# Side-chain substitutions in a nanobody against an acyl carrier protein

Target, a Streptomyces acyl carrier protein: MTDSYRMISDRLRDYFGIAEALITADRTFKDLEVDSITLVELLVILEEDTGIQLSQDATALSTDLTLQQAAHFLDQACKSPTAAAGTK

Starting nanobody, numbered sequentially along the chain: QVQLQESGGGLVQPGGSLRLSCTASESTDDIVIMGWYRQISGKERELVARIRLLRESTDYSDSVKGRFTITRDNTKNTVYLQMNSLKRGDTAVYYCNAILALDPGIENIWGQGTQVTVSS

Co-folded model of the target and the binder:
Amino acid sequence: MTDSYRMISDRLRDYFGIAEALITADRTFKDLEVDSITLVELLVILEEDTGIQLSQDATALSTDLTLQQAAHFLDQACKSPTAAAGTK
Amino acid sequence: QVQLQESGGGLVQPGGSLRLSCTASESTDDIVIMGWYRQISGKERELVARIRLLRESTDYSDSVKGRFTITRDNTKNTVYLQMNSLKRGDTAVYYCNAILALDPGIENIWGQGTQVTVSS
């Protein structure tokens, strides 16, 4: 339900062609047939979109995560960006 | 386990050039991104340049575009960072990075860092 979830779901649909009906918060990337190479590509797209350096902490990501868990990861990264302006 | 060996750092005058190299300890299709980050004293580590090995595309930070070039040697598991027109603000520890796609996970591998000092 977060902006982060919508970012992930939109990119899965738009860049990787996954049918919107299959994209639900409780499915894993593996359930959607997203492999680790594709997950890295998604990470790069999300870095470009947010401007936040996500790849340094990428070890927390795996295809075993649900989309909700990945959205939480992105929320935490956006909430405490390394730029440290303190305003969001 | 993949390890990264860096070389090429050192002391150089403003306007000078250096070439960094980074070699992965083994050839593997699991390495999908290699690149360089730097840590300027008192700041957080920041991306300098990276290359996506499967797509052969490159990314650069705005602060180095036009001055730095990342390239790879397909036969040696090696990436190079050619750094031209160096400025005092480029002084930092430069770290090689590799991202491995190891289903189900992703792994970040870092080099030990090499000092680049632009001074005198």

All structures and binding effects here are predictions, and none should be taken as an experimental finding.

## Trial 1: A101Q, P104Q, N108L

Would these CDR3 substitutions improve on the starting binder, our first baseline?

Result: Probably not; it looks far worse. In the baseline, A101 sits against target S36 and I37, P104 makes backbone hydrogen bonds with target T63, and N108 bonds to the backbone of target S55 and Q56. The variant has no reliable pose, so crowding at 101 is only a guess.

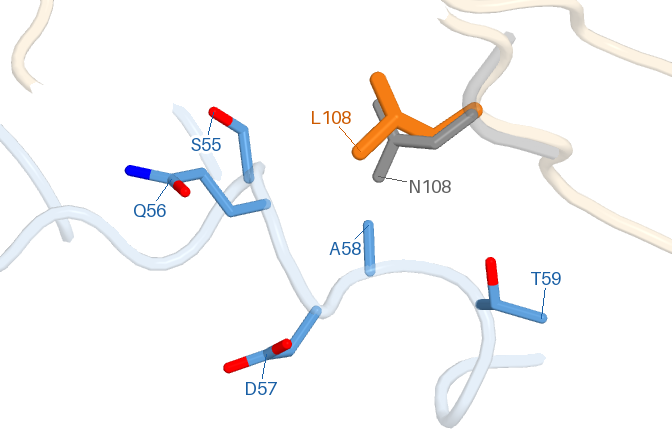
N108L (old side chain gray, new orange) overlaid on the earlier pose, near target S55, Q56 and A58 (blue). Here and below, any dashes link polar atoms that lie close in one sampled model; the discussion ignores those that don't recur across predictions.

## Trial 2: R52L, L102T, I106F

True or false: this variant binds less tightly than the baseline.

Result: True, it is predicted to bind less tightly. In CDR2, L52 trades a salt bridge with target E48 for nonpolar contact with target V44. F106 extends its packing to target S36 and L61, while T102 stays peripheral. The extra packing may not repay the lost charge pair.

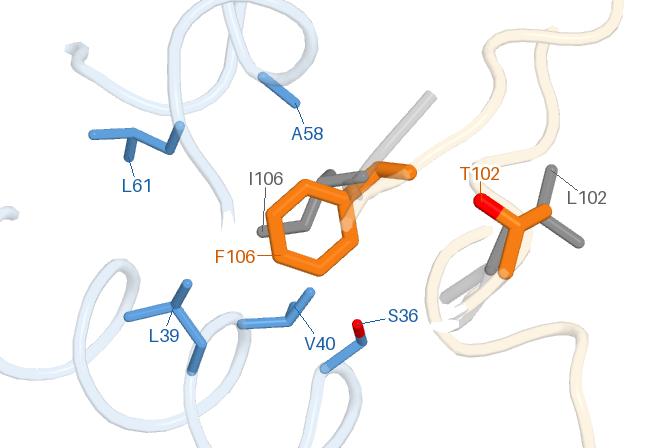
I106F and L102T with target S36, L39, V40 and L61.

## Trial 3: R55T, I106L, N108Y

If the binder carried these substitutions, would its binding get stronger?

Result: No, it is expected to weaken. T55 in CDR2 loses the salt bridge to target E41, and L106 exchanges target A58 for S36. Y108 rests on target L43 and A58 but gives up asparagine's hydrogen bonds. Lost polar contacts may again outweigh new packing.

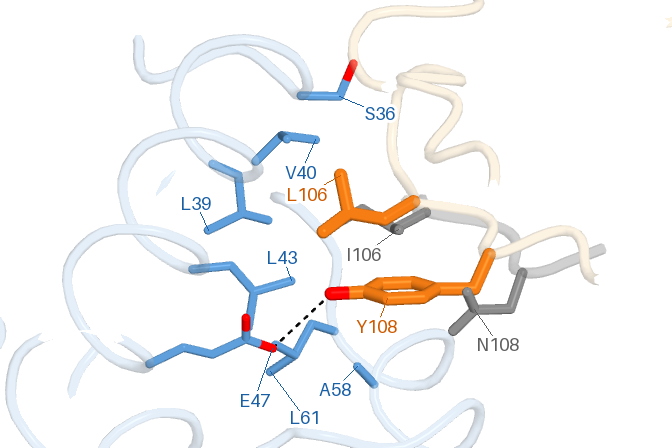
I106L and N108Y with target S36, L43 and A58.

## Trial 4: I99Y, E107D, N108A

Would these CDR3 substitutions make the binder better?

Result: Probably, yes, and the variant becomes the baseline. I99 packed only on target V40; Y99 also covers L43 and V44 and hydrogen-bonds to E47. Tyrosine plausibly suits a nonpolar helix face with an acidic edge, though the credit cannot be divided. D107 settles against target T59, and A108 replaces hydrogen bonds with packing on target S55.

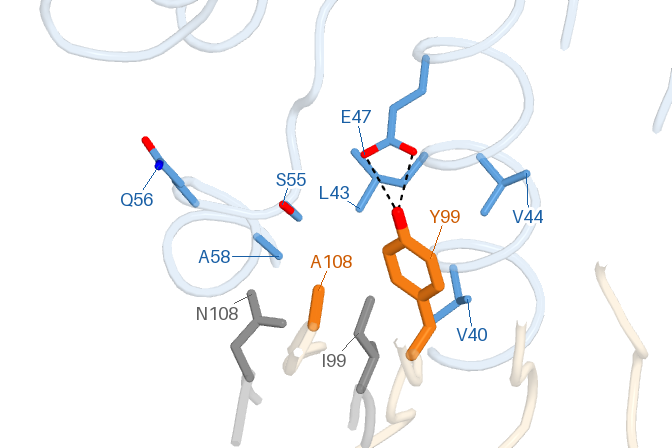
I99Y and N108A with target V40, L43, V44, E47 and S55.

## Trial 5: V32I, R50K, A101F

True or false: these substitutions loosen binding relative to the new baseline.

Result: True, predicted binding is much weaker, with no dependable pose. In the baseline, V32 in CDR1 touches target V40, and R50 in CDR2 lies on target V44 and pairs with E48. Lysine keeps the charge but has less reach, and phenylalanine may not fit alanine's space beside target S36 and I37.

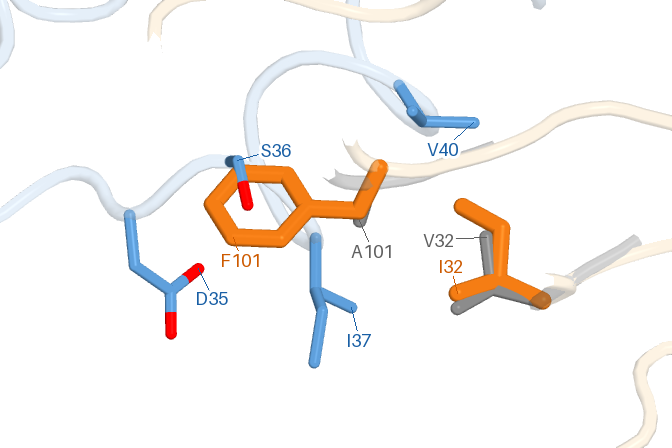
A101F and V32I overlaid on the earlier pose, near target S36, I37 and V40.

## Trial 6: R50Y, P104I, I106W

Would binding get stronger if the binder carried these three?

Result: No, it is predicted to weaken greatly. Y50 keeps target V44 but loses the salt bridge to E48, and R52 loses its current bridge to target E41. I104 no longer packs on target D64. W106 moves away from target S36 and L39 toward L43, S55 and D57, suggesting it is too bulky for isoleucine's place.

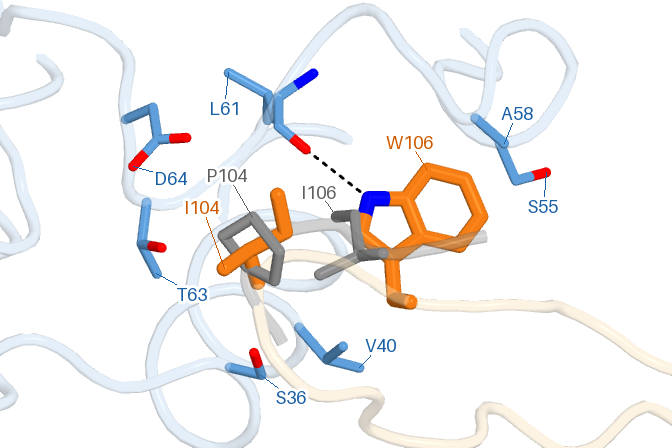
I106W and P104I with target S36, V40, S55 and D64.

## Trial 7: R52L, D103E, P104Q

Would this combination improve the binder?

Result: Probably not; it looks far worse. L52 cannot pair with target E41, and Q104 keeps the backbone bond to target T63 but leaves D64. E103 loses aspartate's hydrogen bonds to target S36, perhaps because the longer chain overshoots. Y99 also loses its bond to target E47.

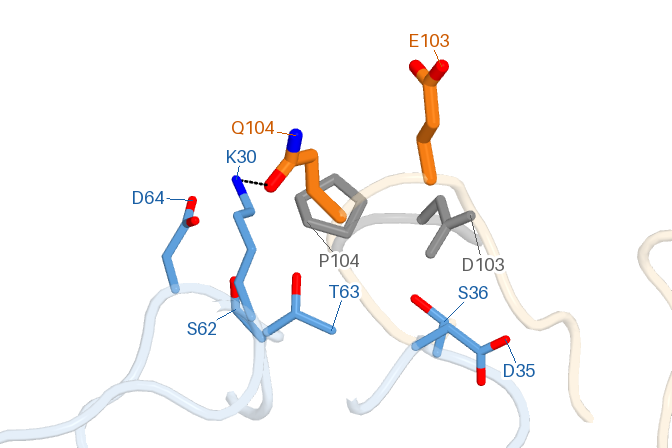
P104Q and D103E with target S36, T63 and D64.

## Trial 8: I33V, Y99W, A101V

True or false: the baseline binds more tightly than this variant.

Result: True, by a wide predicted margin. V33 in CDR1 largely withdraws from target V40 and V44, while V101 keeps alanine's partners. W99 reaches target L54, S55 and A58 but abandons V44 and the hydrogen bond to E47. Tyrosine's hydroxyl may matter more than a larger ring.

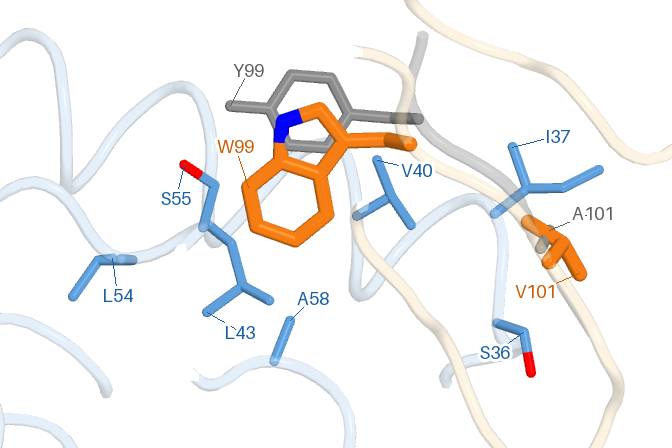
Y99W and A101V with target I37, V40, L43 and L54.

## Trial 9: R52Y, I106V, A108N

If the binder carried these substitutions, would it hold the target more strongly?

Result: No, its predicted hold weakens. Y52 packs on target V44 in place of the salt bridge to E41, a plausible cost. V106 loses target S36 but gains a backbone bond with L61. The restored N108 touches target S55 without recovering its original hydrogen bonds.

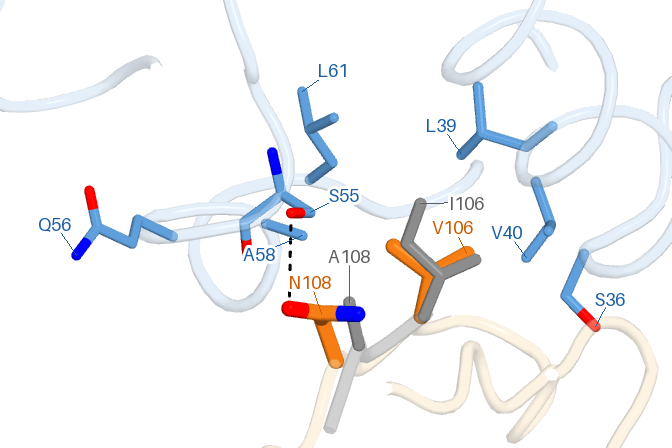
I106V and A108N with target S36, S55 and L61.

## Trial 10: R52E, R55H, I106V

Would these substitutions make a better binder?

Result: Probably not; it looks far worse, and no convincing pose emerges. E52 puts a negative charge where arginine paired with target E41, so repulsion is a likely contributor. R55 has no stable contact in this baseline, and V106 was compatible with a pose in the previous trial.

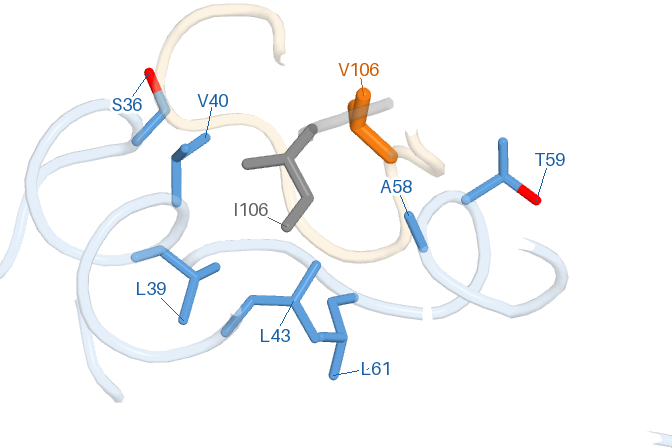
I106V overlaid on the earlier pose, near target L39, V40 and L61.

## Trial 11: R50F, R52N, A101L

True or false: this variant binds less tightly than the baseline.

Result: True, it is modelled as binding far less tightly, and its placement is uncertain. The substitutions remove the arginines that paired with target E48 and E41 and add bulk beside target S36 and I37. Either could be responsible.

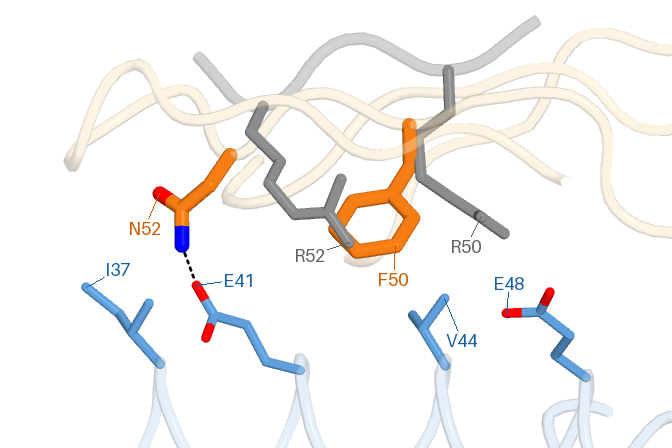
R52N and R50F with target E41, V44 and E48.

## Trial 12: R52V, P104K, G105S

Would binding strengthen if the binder carried this set?

Result: No, it is expected to weaken. V52 only grazes target E41, losing the salt bridge. K104 retains backbone bonding to target T63 but brings a positive charge near target K30, which may repel it. S105 remains as peripheral as glycine.

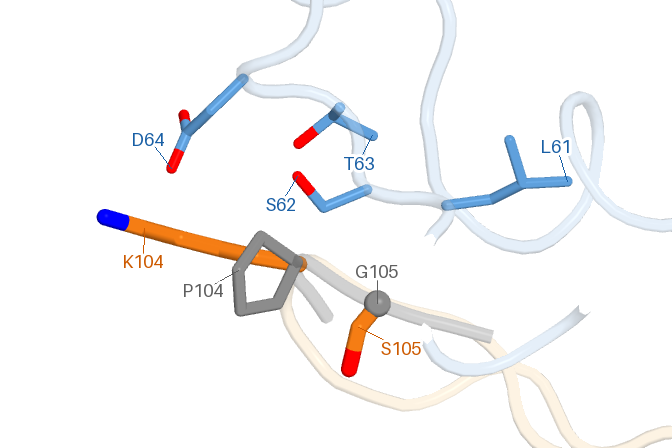
P104K and G105S with target S62, T63 and D64.

## Trial 13: M34V, R52H, P104T

Would these three make the binder better?

Result: Probably, yes, and all three enter the baseline. H52 replaces the salt bridge to target E41 with a hydrogen bond, so a polar partner seems sufficient there. T104 leaves target D64 but adds backbone bonding to T63. Like methionine, V34 in CDR1 makes no lasting target contact. Elsewhere, Y99 gains a bond to target Q53.

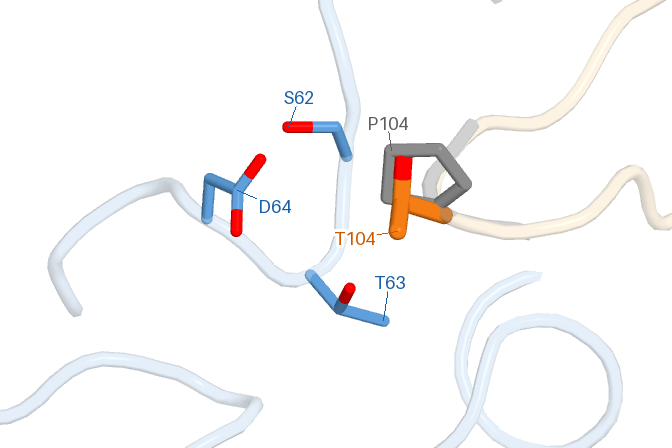
P104T with target S62, T63 and D64.

## Trial 14: R50F, L102P, T104M

True or false: this variant binds more weakly than the updated baseline.

Result: True, predicted binding falls sharply. F50 lies against target V44 and E48 but cannot replace arginine's salt bridges to E47 and E48. P102 loses the backbone bond to target S36, perhaps because proline has no amide hydrogen. M104 keeps only part of the bonding to target T63.

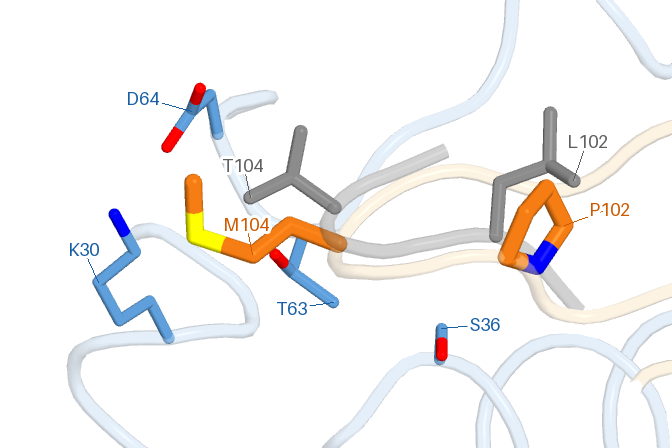
T104M and L102P with target S36 and T63.

## Trial 15: I33V, L54M, N97Q

If the binder carried these substitutions, would its binding get stronger?

Result: Yes, it is predicted to strengthen, and this becomes the baseline. V33 keeps target V40 and V44 while leaving E41. M54 in CDR2 rests on target I37 as leucine did, and Q97 in CDR3 only brushes target Q53 and S55. These small shifts do not clearly explain the gain. I33V also appeared in trial 8, so its companions evidently matter.

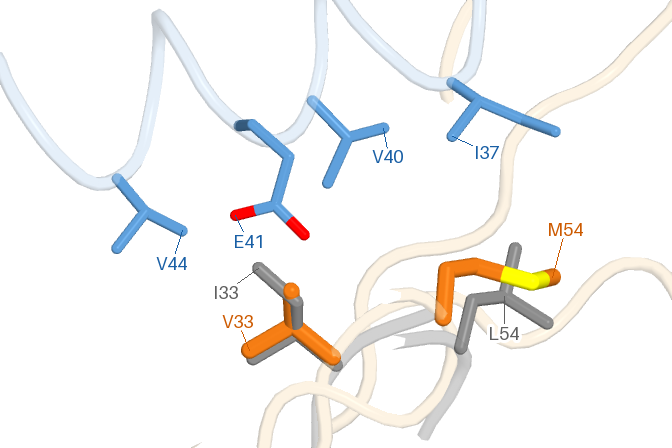
I33V and L54M with target I37, V40, E41 and V44.

## Trial 16: R50N, A101G, D103G

Would these substitutions improve the binder?

Result: Probably not; it looks far worse, and the binder shifts position. N50 loses target V44 and the salt bridge to E47. G101 no longer packs on target S36 and I37, and G103 gives up a faint touch on S36. The glycines may also make CDR3 too flexible.

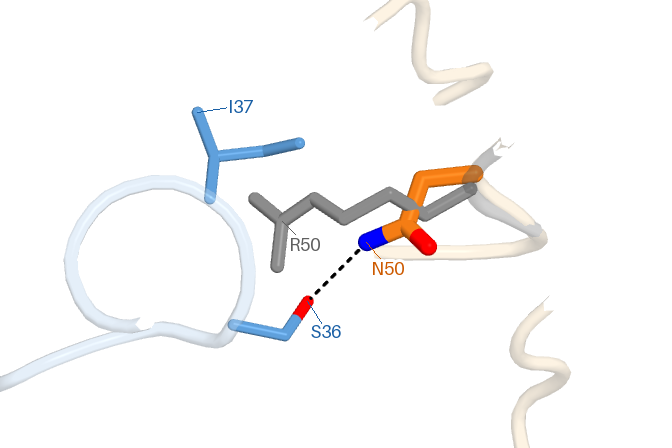
R50N with the old binder overlaid on the new pose, and target S36 and I37.

## Trial 17: V32D, T104Y, A108M

True or false: this variant binds less tightly than the baseline.

Result: True, its computed binding is weaker. D32 nearly loses target I37 and V40, nonpolar partners ill suited to a charge. Y104 adds a backbone bond to target S62, and M108 leaves target S55 for A58, T59, A60 and F73. The binder moves, however, and H52 loses its bond to target E41.

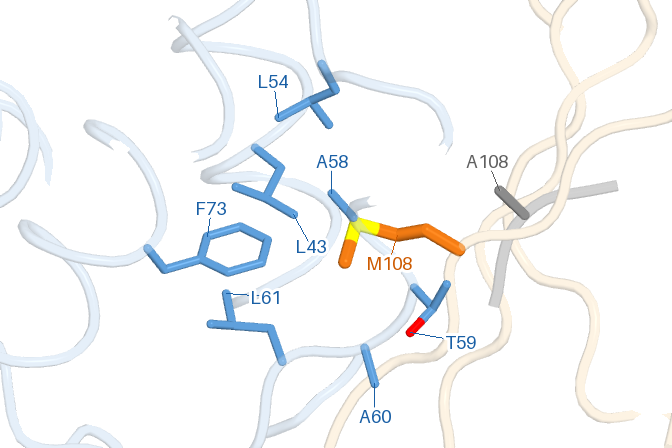
A108M with target A58, T59, A60 and F73.

## Trial 18: L100N, L102Q, G105R

Would binding get stronger with these CDR3 substitutions?

Result: No, it is predicted to weaken greatly. N100 loses a light contact with target V40, Q102 loses the backbone bond to target S36, and R105 gains no firm partner. V32 and M54 also leave target I37. These losses hardly explain so large a drop; altered loop shape is one possibility.

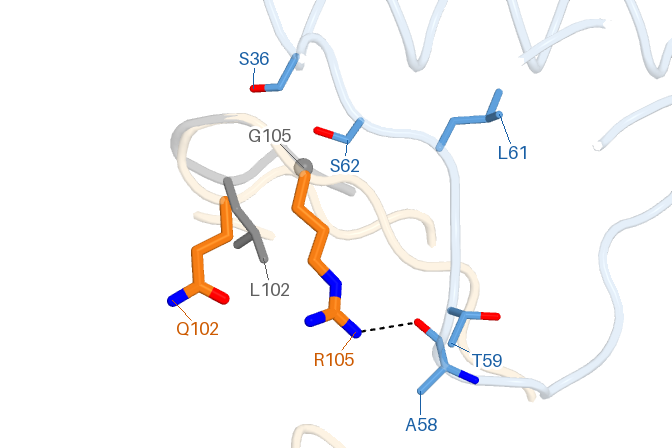
G105R and L102Q with target S36, L61 and S62.

## The final design

The best design comes from trial 15 and carries I33V, M34V, R52H, L54M, N97Q, I99Y, P104T, E107D and N108A. It is predicted to bind far better than the start, with a confidently modelled interface.

Final sequence: QVQLQESGGGLVQPGGSLRLSCTASESTDDIVVVGWYRQISGKERELVARIHLMRESTDYSDSVKGRFTITRDNTKNTVYLQMNSLKRGDTAVYYCQAYLALDTGIDAIWGQGTQVTVSS

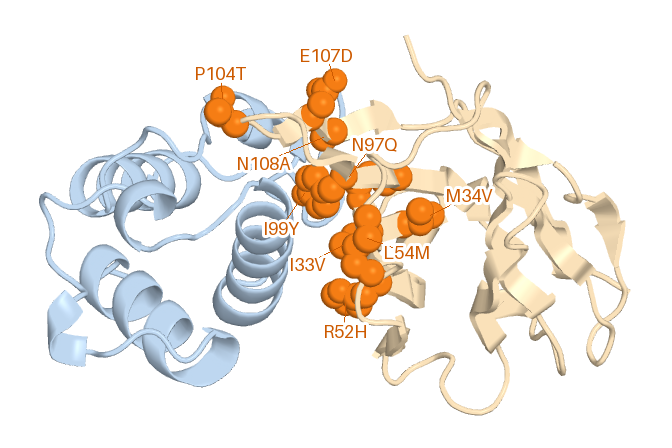
The final complex, with the target pale blue, the binder pale orange and changed side chains as orange spheres.

## What the predictions favor against this target

Substitutions were always tested together, so preferences at single positions are inferences. The predictions favor nonpolar cover for target I37, L39, V40, L43 and V44, supplied by binder V32, V33, M54, A101 and I106. Tyrosine at binder 99 joins that packing while hydrogen-bonding to target E47 and Q53.

Target E41, E47 and E48 favor positive or hydrogen-bonding partners: arginine at binder 50 and 55, and histidine or arginine at 52. Binder L102 and T104 use their backbones to hold target S36 and T63, while framework Y37 and W110 meet target Q53 and S55 beside the small A108.

Every variant replacing binder R50, A101 or I106 is predicted to fare worse. The predictions also argue against acidic residues at binder 32 or 52, nonpolar ones at 52, tryptophan at 99, proline at 102 and lysine at 104.